The target is an EfeO-type cupredoxin-like domain-containing protein from Alphaproteobacteria.

Target sequence: MTRRATMCSFPRLRASMLALSLSSALTIAADAAEVTYALTIANGRVPDNMRLIRVKQNDVVKLEWRTDKPLTVHLHGYDIEQELQPGTVTEMTFTARATGRFTVEPHIGRTPSGGHAHGDVLVTIEVYP

Starting minibinder sequence: QDRELFEERKEELAGLPPSEPVWELMEALDELREMAIAAGLSEDEMFEVFDFIDRKKVELNRAEERKARRQ

All structures and binding changes described here are computed predictions for each variant, not measurements.

## Mutant 1: D2S+P21N

If D2S+P21N is tested, it is predicted to come out ahead of the starting sequence. Neither position, in the binder's first helix and a loop respectively, makes lasting contact with the target before or after. However, binder Trp23 gains packing against target Gly100, Tyr128 and Pro129. The nearby loop change may help seat this ring, although the two substitutions are not separated. Both are carried forward in the new parent sequence.

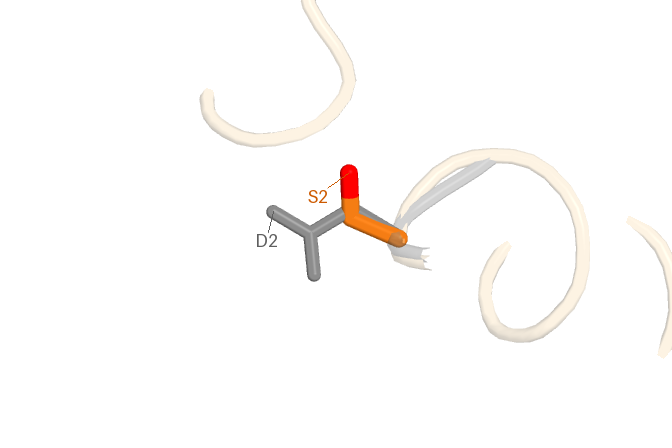
D2S, with the old binder overlaid on the new pose, the old side chain gray and the new one orange; target residues, blue in close-ups, are too distant to appear. Only one of the repeated predictions is pictured each time, with dashes for its possible hydrogen bonds; the text goes by what most predictions agree on, which may be fewer bonds.

## Mutant 2: D30Q+K57D

The binder is altered by D30Q+K57D, and its predicted grip on the target is greatly loosened. In the parent, Lys57 in the third helix hydrogen-bonds to the backbone of target Arg101 and lies against Phe102, while binder Asp30 in the second helix grazes Arg101. The mutant cannot be placed reliably. A short aspartate probably cannot match the reach of lysine, but losing the charge at position 30 may also contribute.

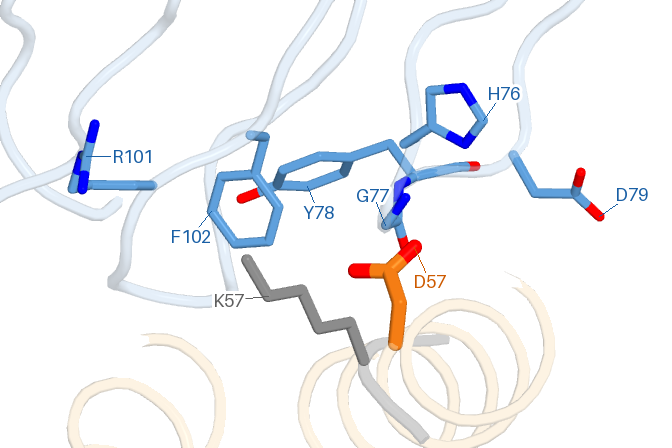
K57D overlaid on the parent pose, with target His76, Gly77, Tyr78, Asp79, Arg101 and Phe102.

## Mutant 3: E65K

For binding to the target, E65K is predicted to be strongly detrimental. Glu65, in the binder's third helix, rests against target Arg97, whereas the lysine mutant has no dependable binding geometry. Lysine plausibly disturbs the fit that glutamate provides, and it also brings a positive charge close to the arginine.

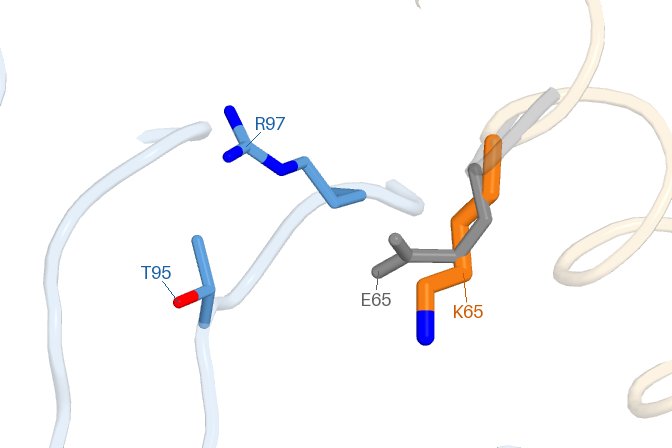
E65K overlaid on the parent pose, beside target Thr95 and Arg97.

## Mutant 4: D54N+E65K

Incorporating D54N+E65K is expected to reduce affinity sharply. Asp54, in the parent's third helix, lies against target His76 and hydrogen-bonds to both that residue and the Gly77 backbone. Asparagine keeps the size but removes the charge. No trustworthy complex emerges, yet E65K alone has the same effect, so the cost of D54N is unknown.

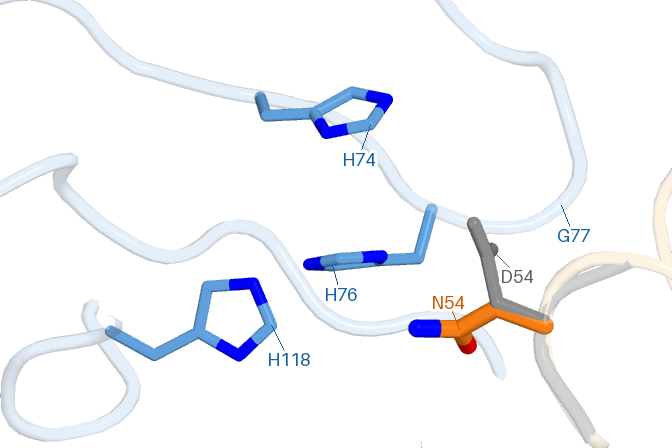
D54N superimposed on the parent pose, with target His74, His76, Gly77 and His118.

## Mutant 5: L25M

If L25M is tested, its predicted binding should be about level with that of the parent sequence. Neither leucine nor methionine at this second-helix position engages the target consistently. The hydrogen bond from the binder's Trp23 backbone to target Thr99 disappears, suggesting that this bond contributes little. The substitution is not retained.

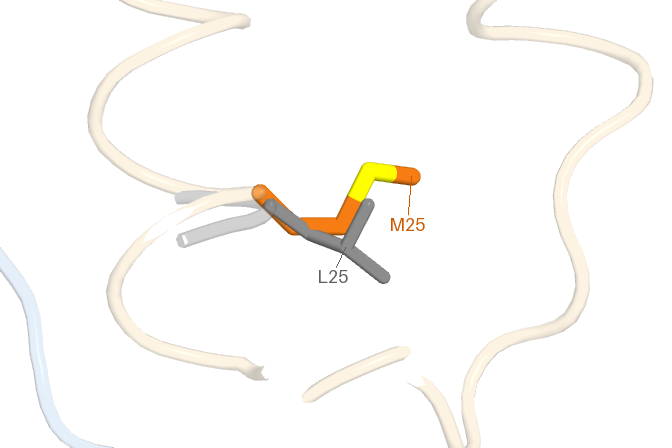
L25M, with no target residue near enough to be shown.

## Mutant 6: W23L+D30W

The binder's second helix is altered by W23L+D30W, and its modelled hold on the target becomes much weaker. Parent Trp23 spreads across target Thr99, Gly100, Tyr128 and Pro129, while the mutant's placement is uncertain. Leucine offers less surface than the indole ring, and tryptophan at position 30 replaces a small acid beside target Arg101 with a bulky neutral group. Either change could be responsible.

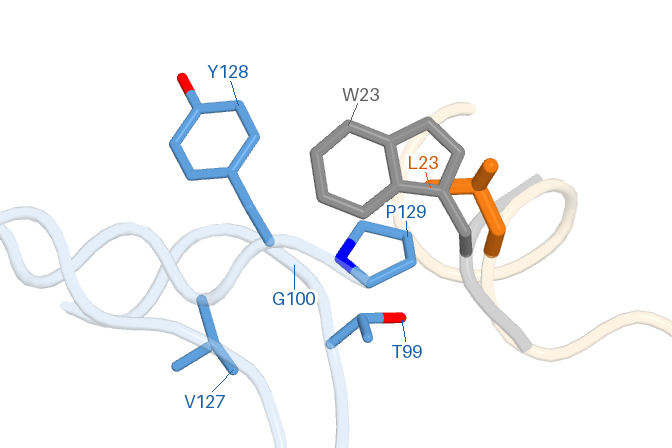
W23L overlaid on the parent pose, with target Thr99, Gly100, Val127, Tyr128 and Pro129.

## Mutant 7: W23I

For predicted binding, W23I is highly detrimental. With binder Trp23 no longer covering target Thr99, Gly100, Tyr128 and Pro129, no well-defined complex is obtained. This single substitution isolates position 23 and suggests that hydrophobicity is not sufficient there: a compact, branched side chain appears to be a poor replacement for a broad, flat ring.

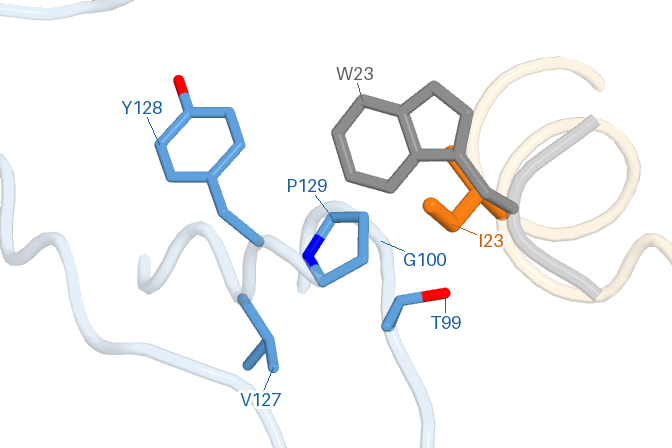
W23I among target Thr99, Gly100, Val127, Tyr128 and Pro129.

## Mutant 8: F47L+A68L

Incorporating F47L+A68L is predicted to reduce affinity greatly. These residues lie toward opposite ends of the binder's third helix, where Phe47 meets target Thr111 and Ala68 meets target Arg97. The mutant's contacts cannot be assigned with confidence. Leucine may supply too little surface at position 47 or too much bulk at position 68, and the pair does not distinguish these explanations.

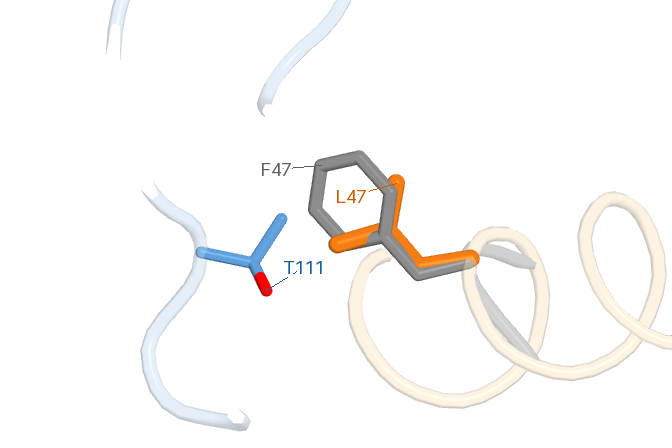
F47L superimposed on the parent pose, next to target Thr111.

## Mutant 9: V22I

If V22I is tested, it is expected to come out roughly level with the parent sequence. Val22, in the binder's second helix, only brushes target Thr99, and isoleucine does the same. The extra carbon apparently finds nothing useful at this edge of the interface, and the parent keeps valine.

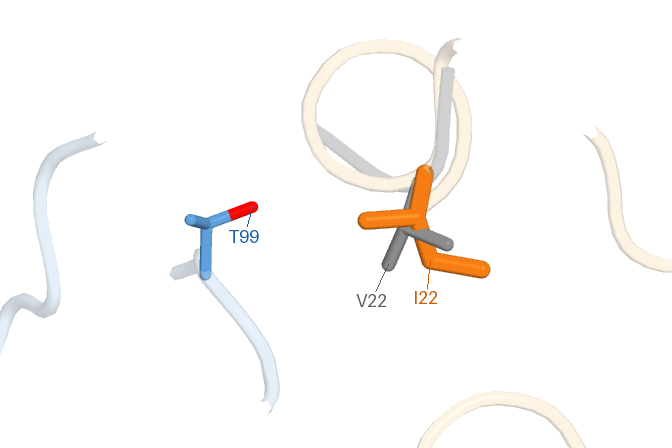
V22I beside target Thr99.

## Mutant 10: W23N

The binder is altered by W23N, which loosens its predicted grip. Asn23 hydrogen-bonds to target Thr99 and sits against it, but lacks the tryptophan's contacts with Gly100, Tyr128 and Pro129. The binder also shifts: its Met26 moves from target Gly100 to Thr99, its Val58 gains contact with target Asp79, and its Glu64 leaves target Ala98. The polar bond may explain why the penalty is milder than with isoleucine, although it does not make up for the ring.

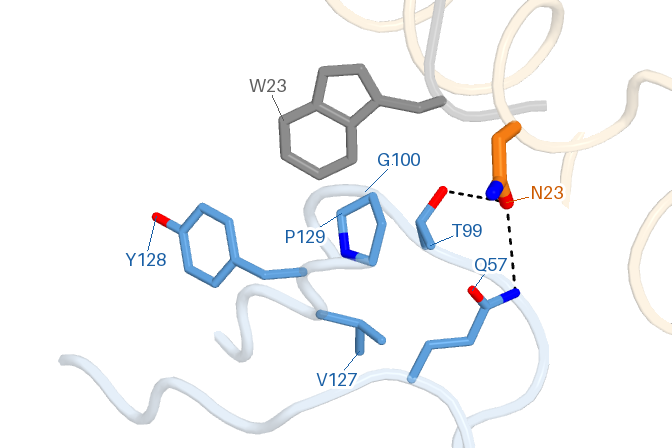
W23N with target Gln57, Thr99, Gly100, Val127, Tyr128 and Pro129.

## Mutant 11: V58Q

For binding to the target, V58Q is computed to be severely detrimental. Val58, in the binder's third helix, sits against target Gly77, and the glutamine mutant finds no convincing placement. Because glycine has no side chain, this contact is a close approach to the target backbone, which probably suits a compact nonpolar residue better than a long polar one.

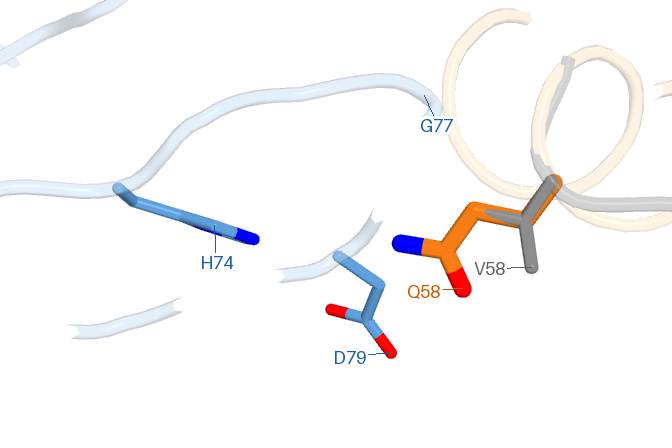
V58Q overlaid on the parent pose, with target His74, Gly77 and Asp79.

## Mutant 12: D54Q+E65D

Incorporating D54Q+E65D is expected to lower affinity by a wide margin. The first substitution lengthens and neutralizes the side chain that hydrogen-bonds to target His76 and Gly77, and the second shortens the one lying along target Arg97. The resulting complex is too uncertain to interpret, and this pair alone cannot apportion the loss.

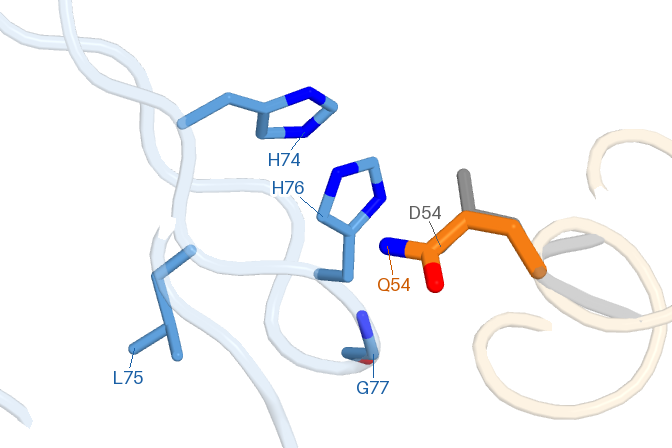
D54Q superimposed on the parent pose, with target His74, Leu75, His76 and Gly77.

## Mutant 13: E65D

If E65D is tested alone, it is predicted to fall far behind the parent sequence. Aspartate preserves the negative charge, yet the binder no longer adopts a reliable orientation. Together with E65K, this suggests that the contact with target Arg97 depends on the length and shape of glutamate, with charge alone being insufficient. E65D could also account for the preceding result, leaving the effect of D54Q unresolved.

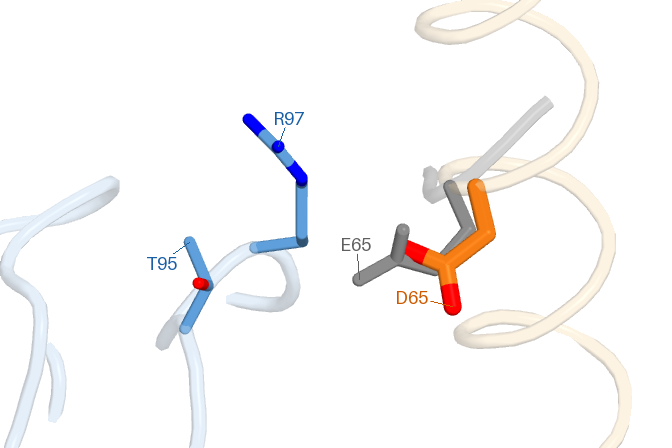
E65D beside target Thr95 and Arg97.

## Mutant 14: Q1M+N21P

The binder is altered by Q1M+N21P, and its computed hold on the target is weakened. Neither loop position makes persistent target contact in either form. Binder Trp23 nevertheless loses its backbone hydrogen bond to target Thr99 and its packing with Pro129. Restoring proline partly reverses mutant 1, so both results are consistent with an indirect role for Asn21 in positioning Trp23, although neither isolates it.

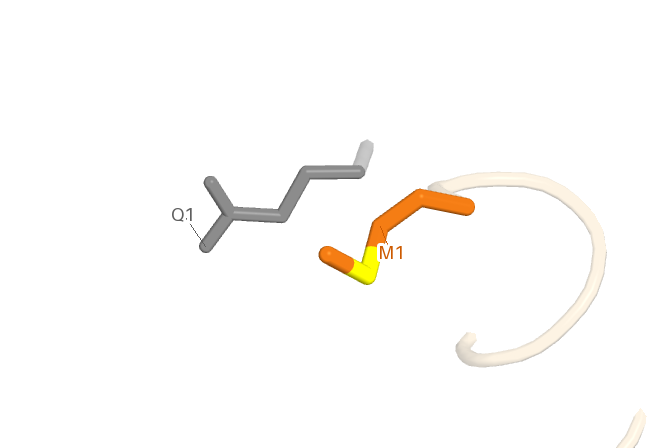
Q1M, with no target residue close enough to appear.

## Mutant 15: E64P+E65L

For modelled binding, E64P+E65L is strongly detrimental. In the parent, Glu64 hydrogen-bonds to target Gln57 and contacts Arg97 and Ala98, while binder Glu65 also leans on Arg97. No credible arrangement is found for the mutant. Proline may distort the third helix, and leucine removes a glutamate already seen to be sensitive, so both could contribute.

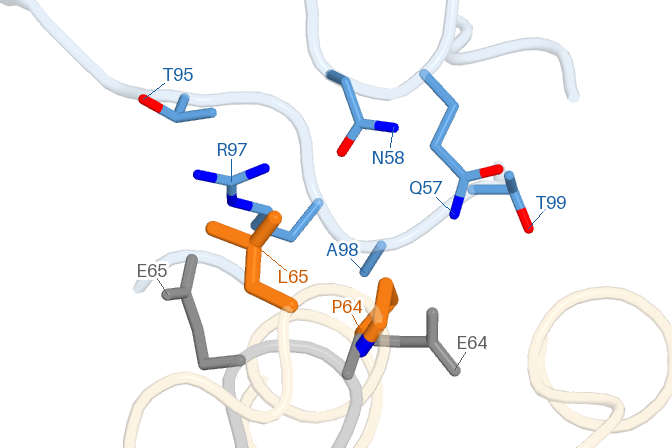
E64P+E65L overlaid on the parent pose, with target Gln57, Asn58, Thr95, Arg97, Ala98 and Thr99.

## Mutant 16: N61V

Incorporating N61V is predicted to boost affinity greatly. Asn61, in the binder's third helix, hydrogen-bonds to the backbone of target Gly77 and contacts Tyr78 and Ala98. Valine gives up that bond but nestles against Gly77, Tyr78, Ala98 and also Phe102. Elsewhere, binder Arg62 gains a hydrogen bond to the target Tyr78 backbone, while binder Asp54 loses its bond to Gly77.

This largely nonpolar patch probably prefers a small hydrophobic group to an amide, which is costly to withdraw from water. N61V joins D2S+P21N in the parent sequence.

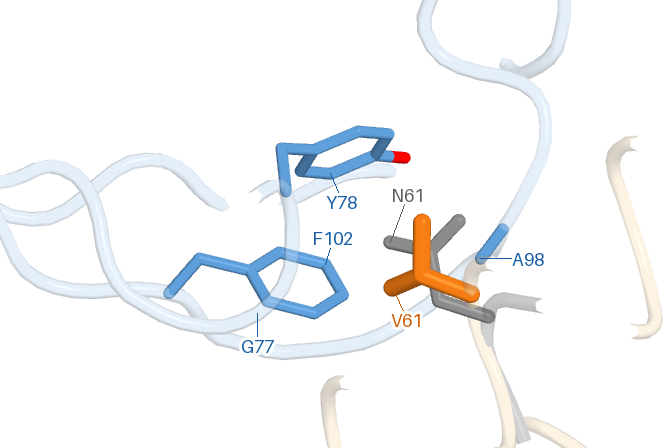
N61V among target Gly77, Tyr78, Ala98 and Phe102.

## Mutant 17: E8R+L25M

If E8R+L25M is tested, it is expected to come out about level with the updated parent sequence. Positions 8 and 25, in the binder's first and second helices, have no sustained target contact before or after substitution, which may explain why even a charge reversal is tolerated. Neither change is kept.

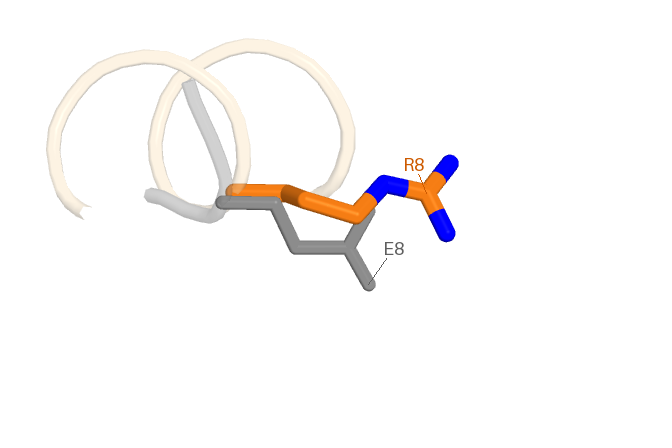
E8R, with no target residue within drawing distance.

## Final design and interface preferences

The best design carries D2S+P21N+N61V. It is predicted to bind far better than the starting sequence, and its interface is modelled with confidence.

Final sequence: QSRELFEERKEELAGLPPSENVWELMEALDELREMAIAAGLSEDEMFEVFDFIDRKKVELVRAEERKARRQ

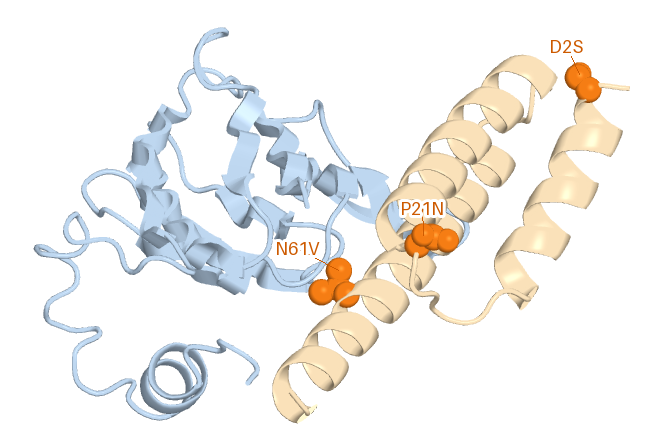
The whole final complex, with the target pale blue, the binder pale orange and the side chains changed by D2S+P21N+N61V as orange spheres.

The predictions favor a binder whose third helix presents compact nonpolar side chains to the target loop around Gly77. Val61 fits against target Gly77, Tyr78, Ala98 and Phe102, and binder Val58 against target Gly77 and Asp79. The amides examined at these positions fare much worse. On the second helix, the broad ring of Trp23 is preferred over isoleucine or asparagine for covering target Thr99, Gly100 and Tyr128. At binder position 65, target Arg97 appears to need glutamate, since both shortening and charge reversal carry large predicted penalties.

Polar contacts surround this core. Binder Asp30 forms a salt bridge with target Arg101, and binder Asp54, Lys57 and Arg62 hydrogen-bond to target His76, the Arg101 backbone and the Tyr78 backbone, respectively. Further packing joins binder Met26 to target Gly100 and Phe102, binder Phe47 to target Thr111, and binder Glu64 and Ala68 to the surface around target Arg97. These residues are reasonable to preserve, although none is tested on its own.

Proline is best avoided at binder position 64 and perhaps at 21, with the caveat that the evidence comes from paired substitutions. The changes examined at positions 8, 22 and 25 make little difference. Overall, the predictions favor close nonpolar packing at 58 and 61, a large aromatic ring at 23 and a full-length glutamate at 65.